Scientist: The target is heat shock protein 70 from durum wheat, Triticum turgidum subsp. durum, possibly just one domain of it: MVQEAEEFAEDRKVRDKVDARNKLEACIYSAQPTANGELGDKMDDGDREKVREAAREAIDWLEANPEADKDDYVEKLKQLEDVCSPAFATAYGNSGGGHDDDAEEDNDQDEL

The starting binder is a nanobody: EVQLVESGGGLVQAGGSLRLSCVASGIPIAFLTMAWYRQPPGNERDWVATIRWFSTDYADSVKGRFTVSRDNAKNTLYLQMNSLEPEDTATYYCWDYLNDIWGQGTLVTVSS

Co-folded model of the target and the binder:
Amino acid sequence: MVQEAEEFAEDRKVRDKVDARNKLEACIYSAQPTANGELGDKMDDGDREKVREAAREAIDWLEANPEADKDDYVEKLKQLEDVCSPAFATAYGNSGGGHDDDAEEDNDQDEL
Amino acid sequence: EVQLVESGGGLVQAGGSLRLSCVASGIPIAFLTMAWYRQPPGNERDWVATIRWFSTDYADSVKGRFTVSRDNAKNTLYLQMNSLEPEDTATYYCWDYLNDIWGQGTLVTVSS
Repeated sequence: MVQEAEEFAEDRKVRDKVDARNKLEACIYSAQPTANGELGDKMDDGDREKVREAAREAIDWLEANPEADKDDYVEKLKQLEDVCSPAFATAYGNSGGGHDDDAEEDNDQDEL
Repeated sequence: EVQLVESGGGLVQAGGSLRLSCVASGIPIAFLTMAWYRQPPGNERDWVATIRWFSTDYADSVKGRFTVSRDNAKNTLYLQMNSLEPEDTATYYCWDYLNDIWGQGTLVTVSS
């Protein structure tokens, strides 16, 4: 029936919006502890502060925009990811874990 | 040195499925923004899909048929391709946005 088809479309729209908001929140609540923990300790100070500021801005945005739609959440998530991903990847890849305890640390690699 | 190696291409009939793999070495992919591109014979590379830390995005021509994913334990990016069509014939490449590194490509041929 036309009414059922319209109901399915509206249900999908609502589900898609909720999914997008949930992903944004998951990213925020992963970014803060990552920047404030062991990986964050190995980050360049500028990168760490950029991640913290981006996460704080995203929280403020969520509070200011309770009526946001799916596309708004998707765009905000991409903005946050674009800050977080290179900062975390650089810290993780370049340092090889800085204080990490991979086999190199176990082999008393003390060539500083 | 970061390296990306694609595999899984081949000849498939229209309507069929393939799963492409992109094995990364030299960098963990968990945080990376990565993408799949394809280059049809005699044409330029076209964007197919992007995977970020928490989000994915697809070209309109592949939405609902292709799925990008990653297995952090195997350090591998995947592209699941379903309902393949002859116009999907191309060399498929994975791309590391941060380091601007491409794999060698894997050829997919879809026959009528």

How does it sit on the target?

Colleague: All the structures and binding outcomes here are computational estimates, and none has been measured. Numbering runs sequentially along each chain, without an antibody scheme.

The nanobody lies against a helical surface. In its CDR2 loop, Trp53 and Phe54 cover a patch around target Cys27 and Ser30, Ser55 hydrogen-bonds to target Glu81, and Arg52 and Asp57 form salt bridges with target Asp82 and Lys78, respectively. In CDR1, Pro28 meets target Tyr92, and Phe31 meets target Leu39 and Phe88. From CDR3, Leu98 rests against target Pro86.

Scientist: The first round pairs Thr33Gly in CDR1 with Trp53Leu in CDR2. What happens?

Colleague: Predicted affinity falls sharply. Thr33 only grazes target Ser85, but Trp53 spreads across target Cys27, Ser30, Ala31, Cys84 and Phe88, and the variant has no reliable placement. Leucine probably cannot cover that largely nonpolar patch as an indole ring does, although the effects of the two changes cannot be separated.

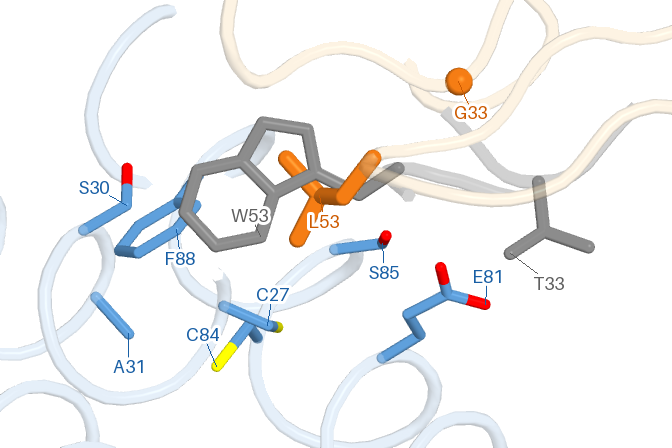
Trp53Leu and Thr33Gly near target Cys27, Ser85 and Phe88, with old side chains gray, new ones orange and target residues blue. Dashes in these pictures mark polar contacts in a single prediction; the text goes by what most predictions agree on, which may be fewer bonds.

Scientist: What about Ser55Phe in CDR2?

Colleague: It is predicted to bind far worse than the start. Ser55 hydrogen-bonds to target Glu81 through both backbone and side chain, while the variant finds no convincing pose. Phenylalanine removes the hydroxyl and adds a bulky ring, either of which could be responsible.

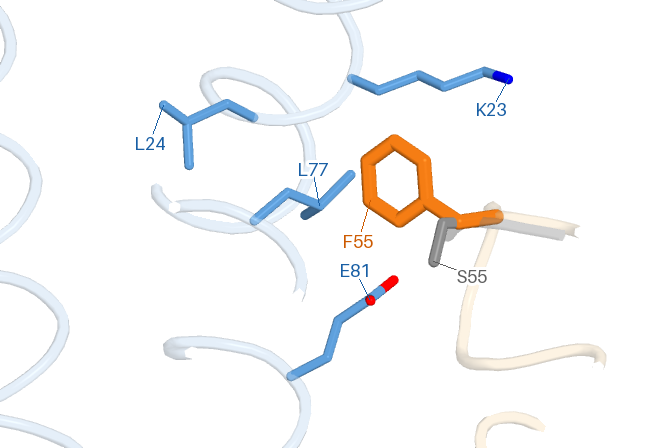
Ser55Phe laid onto the earlier pose, beside target Lys23, Leu24, Leu77 and Glu81.

Scientist: And Ser55Asn at the same position?

Colleague: That too is predicted to weaken binding greatly, leaving no trustworthy pose. Asparagine can donate hydrogen bonds, so polarity alone seems insufficient. Both results suggest that the spot beside target Glu81 suits serine's small size and hydroxyl geometry.

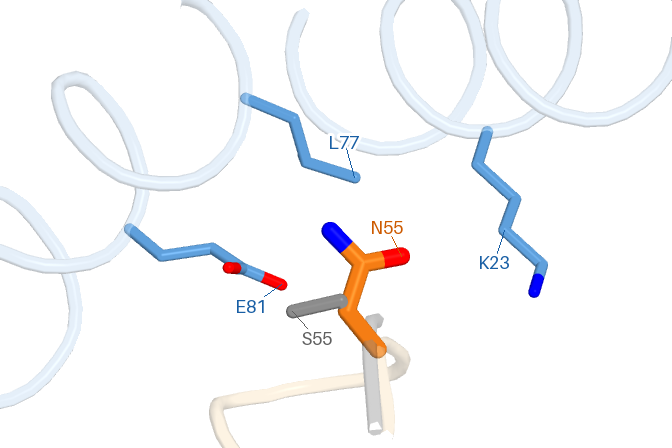
Ser55Asn laid onto the earlier pose, with target Lys23, Leu77 and Glu81.

Scientist: How does Arg52Tyr in CDR2 fare?

Colleague: Predicted affinity is about the same, so the start remains the running best. Arg52 pairs with target Asp82 but also lies near the like charge of target Lys78. Tyr52 instead contacts target Lys23 and Ala26 in a different pose, so the tie does not show that the two residues do the same job.

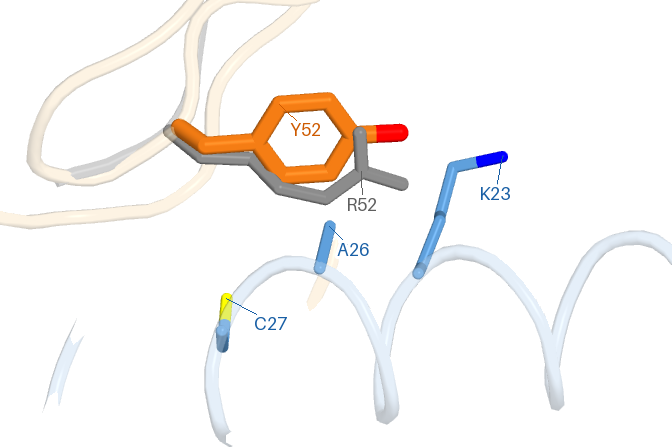
Arg52Tyr near target Lys23, Ala26 and Cys27, with the old binder laid onto the new pose.

Scientist: What does Phe31Met do in CDR1?

Colleague: It brings a large fall in predicted affinity. Phe31 lies against target Leu39 and Phe88, with its backbone hydrogen-bonded to target Ser85. The methionine variant cannot be placed with confidence, suggesting that a flexible hydrophobic chain is a poor substitute for the flat ring.

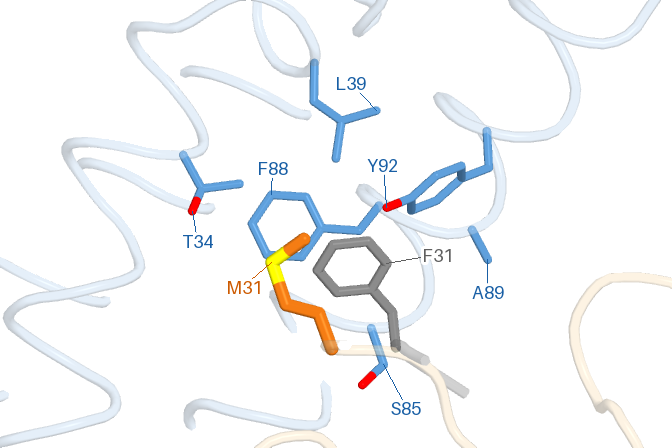
Phe31Met among target Leu39, Ser85, Phe88 and Tyr92.

Scientist: Suppose CDR2 takes Arg52Lys and Asp57Glu together?

Colleague: The pair is predicted to bind much worse. The original residues form salt bridges with target Asp82 and Lys78, and no dependable pose emerges after the swap. Both charges are preserved, so reach or shape may matter, but this round cannot say at which position.

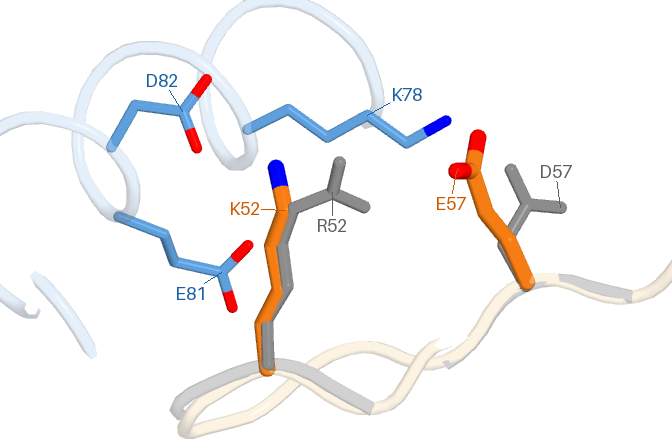
Arg52Lys and Asp57Glu laid onto the earlier pose, with target Lys78, Glu81 and Asp82.

Scientist: What comes of Trp53Tyr?

Colleague: Predicted affinity falls steeply, and the binder's placement becomes uncertain. Tyrosine is aromatic but smaller and more polar. Tryptophan's broad double ring may be needed to span the target patch from Cys27 and Ala31 to Cys84 and Phe88.

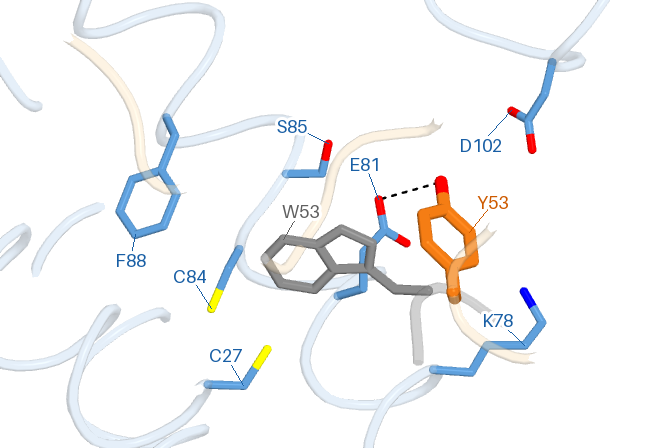
Trp53Tyr with target Cys27, Glu81, Cys84 and Phe88.

Scientist: And next door, Phe54Leu?

Colleague: This change is predicted to weaken binding severely. Phe54 covers target Ala26, Cys27 and Ser30 and makes a backbone hydrogen bond to target Glu81. With leucine there is no reliable pose, so the ring's shape probably matters beyond its hydrophobicity.

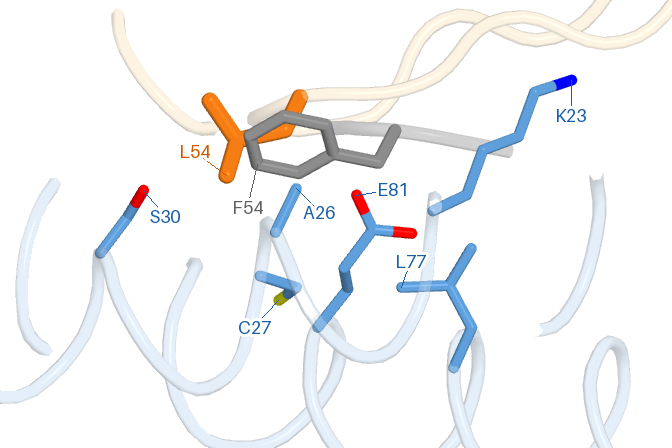
Phe54Leu beside target Ala26, Cys27, Ser30 and Glu81.

Scientist: How about Ala30Arg in the binder's CDR1?

Colleague: Predicted affinity rises, and this becomes the running best. The alanine has no consistent contact, whereas Arg30 forms a salt bridge with target Glu38 and lies against target Tyr92. Its length and positive tip appear to reach partners that a methyl group cannot.

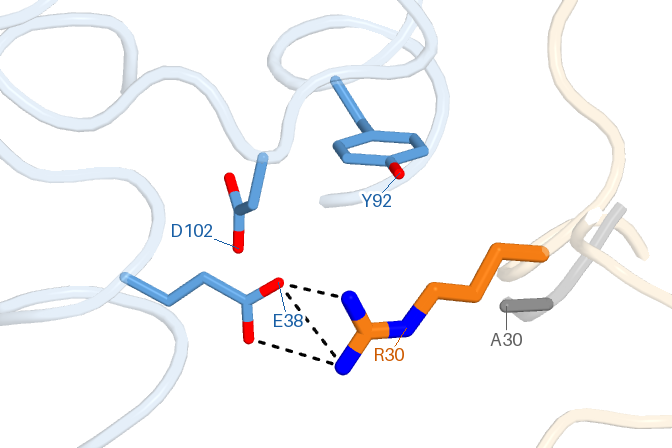
Ala30Arg with target Glu38, Tyr92 and Asp102.

Scientist: From that design, what do Arg30Ala and Phe54Ile do?

Colleague: Together they are predicted to weaken binding greatly, and no pose is convincing. The reversion removes the partner for target Glu38, while isoleucine replaces a ring that now touches target Leu77 as well as Ala26, Cys27 and Ser30. Earlier rounds suggest both could hurt, but their shares are unknown.

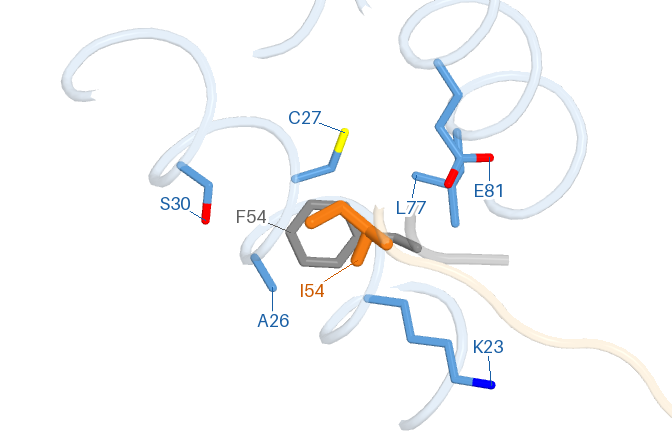
Phe54Ile near target Ala26, Cys27, Ser30 and Leu77.

Scientist: What happens to Phe31Met with Arg30 present?

Colleague: It is predicted to bind worse than the running best. There, Phe31 nestles among target Thr34, Phe88, Ala89 and Tyr92, keeping its backbone bond to Ser85. Met31 instead meets target Glu25, Ile28, Ile59 and Leu62 in a different pose, with a backbone bond to target Gln32. Again, the ring seems to help hold the original arrangement.

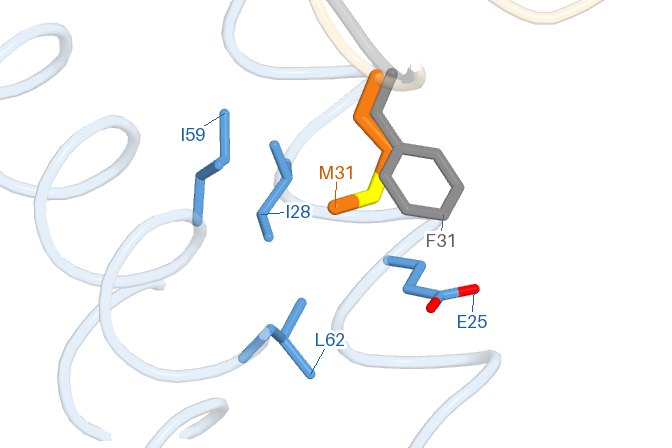
Phe31Met near target Glu25, Ile28, Ile59 and Leu62, with the old binder laid onto the new pose.

Scientist: And Phe31Leu combined with Arg52Tyr?

Colleague: Predicted affinity falls. The binder again sits differently, with Leu31 against target Glu25 and Ile59, its backbone bonded to target Gln32, and Tyr52 against target Tyr29 and Thr34. Phe31's aromatic contacts and Arg52's salt bridge are both gone, so neither change can be blamed alone.

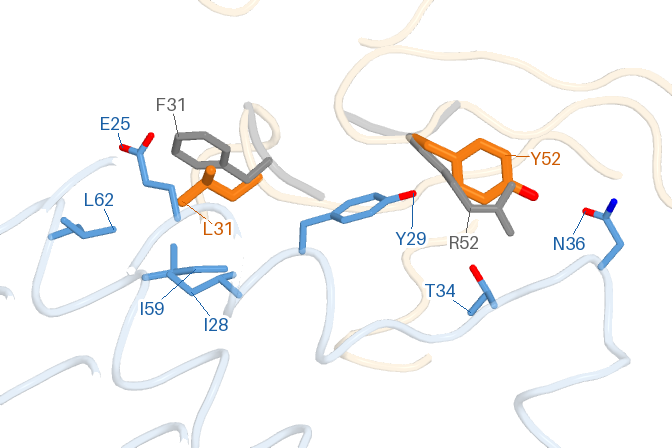
Phe31Leu and Arg52Tyr near target Glu25, Tyr29, Thr34 and Ile59, with the old binder laid onto the new pose.

Scientist: What is the effect of Gly26Asp in CDR1?

Colleague: It is predicted to strengthen binding, and it joins Arg30 in the running best. Neither glycine nor aspartate makes a lasting target contact here, so the contacts do not explain the gain. An effect on loop flexibility or overall charge is only a guess.

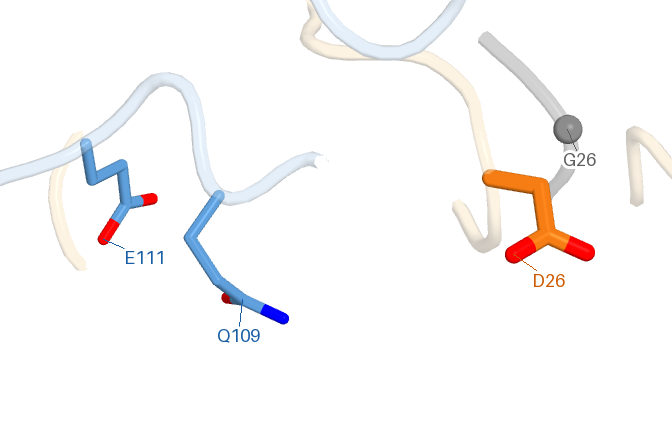
Gly26Asp with target Gln109 and Glu111.

Scientist: How does Asp57Glu do as a single change?

Colleague: Predicted affinity is essentially unchanged, and the running best keeps Asp57. Either acid forms the salt bridge with target Lys78, so the extra methylene seems tolerated. That casts suspicion on Arg52Lys in the earlier pair, although the surrounding design has since changed.

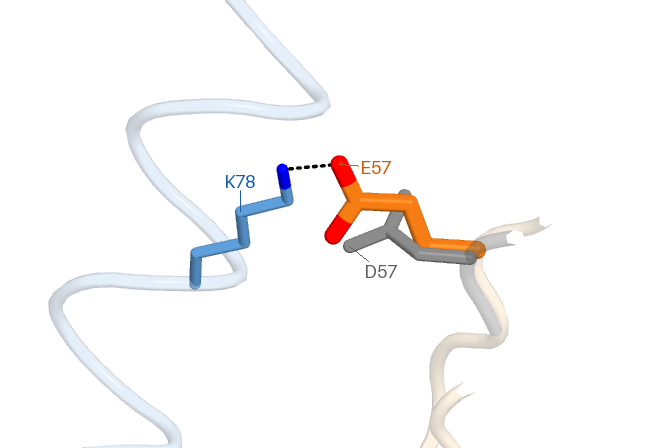
Asp57Glu beside target Lys78.

Scientist: What about Phe31Gln with Ser55Tyr?

Colleague: That variant is predicted to bind far worse, and it has no dependable placement. Glutamine puts a polar amide where a ring meets target Phe88 and Tyr92, while tyrosine adds bulk where serine fits against target Leu77 and Glu81. Either could be costly, given the earlier rounds at these positions.

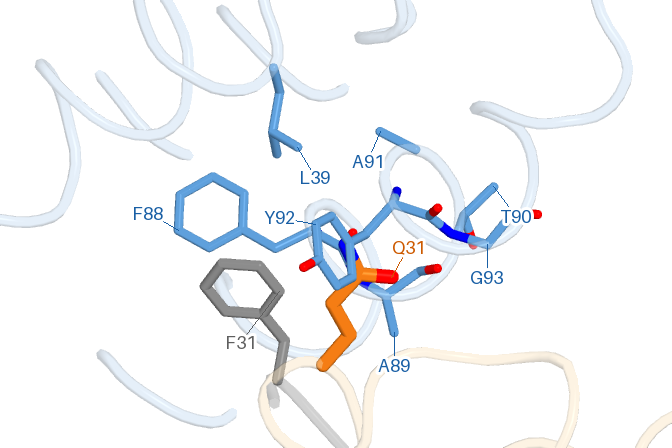
Phe31Gln laid onto the earlier pose, near target Leu39, Phe88, Ala89 and Tyr92.

Scientist: And Leu32Arg in CDR1 with Tyr97Lys in CDR3?

Colleague: Predicted affinity rises sharply, and both enter the running best. Leu32 only brushes target Ala89, whereas Arg32 rests against it. Tyr97 has no regular contact, and Lys97 just reaches target Asp82. The pose shifts, so binder Leu98 gains contact with target Ala89 while binder Arg52 loses its salt bridge to target Asp82. Added positive charge may suit this acidic target, but these modest contacts hardly explain so large a gain, and neither change can be credited alone.

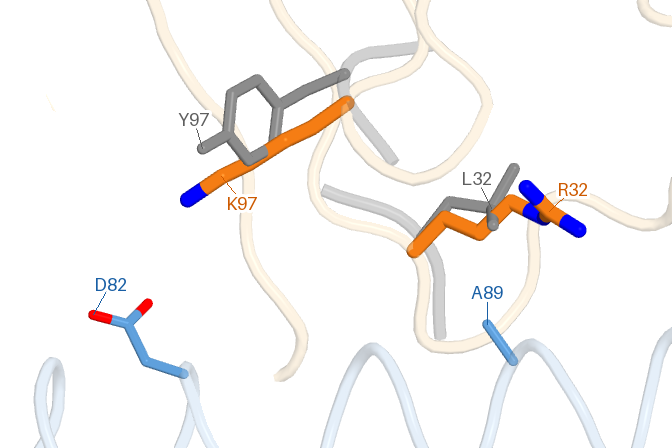
Leu32Arg and Tyr97Lys with target Asp82 and Ala89.

Scientist: Which design is best overall?

Colleague: The one carrying Gly26Asp, Ala30Arg, Leu32Arg and Tyr97Lys. It is predicted to bind far better than the start, with a confidently modelled interface. Its sequence is: EVQLVESGGGLVQAGGSLRLSCVASDIPIRFRTMAWYRQPPGNERDWVATIRWFSTDYADSVKGRFTVSRDNAKNTLYLQMNSLEPEDTATYYCWDKLNDIWGQGTLVTVSS

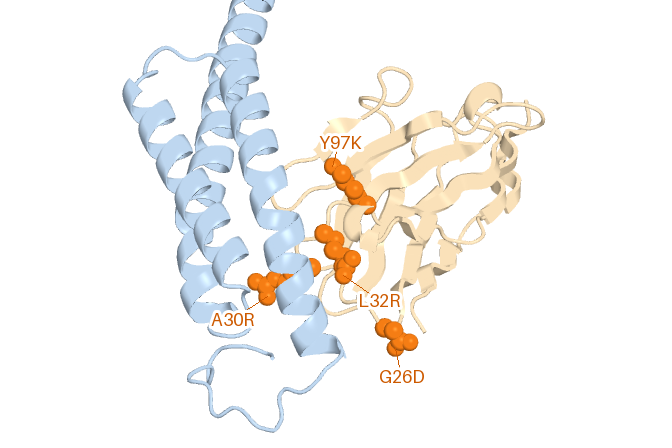
The whole final complex, with the target pale blue, the binder pale orange and side chains that differ from the start as orange spheres.

Scientist: So what does this target want from a binder?

Colleague: The predictions favor an aromatic core against its helices. That means binder Phe31 against target Thr34, Phe88, Ala89 and Tyr92, binder Trp53 across the target patch joining Cys27 to Cys84 and Phe88, and binder Phe54 over target Ala26, Cys27, Ser30 and Leu77. Beside them, they favor the binder's small Ser55, hydrogen-bonded to target Glu81.

Around that core, they favor complementary charges: binder Arg30 for target Glu38, and either acid at binder position 57 for target Lys78. Binder Pro28 and Leu98 supply further nonpolar contact, though neither is varied. The binder's Arg32 and Lys97 are favored as a pair, and its Asp26 for unclear reasons. Binder position 52 is less settled, since the best design keeps arginine but does without its salt bridge.

The predictions argue against trading either phenylalanine for a nonaromatic side chain, shrinking the tryptophan or enlarging Ser55, even when the substitution looks conservative.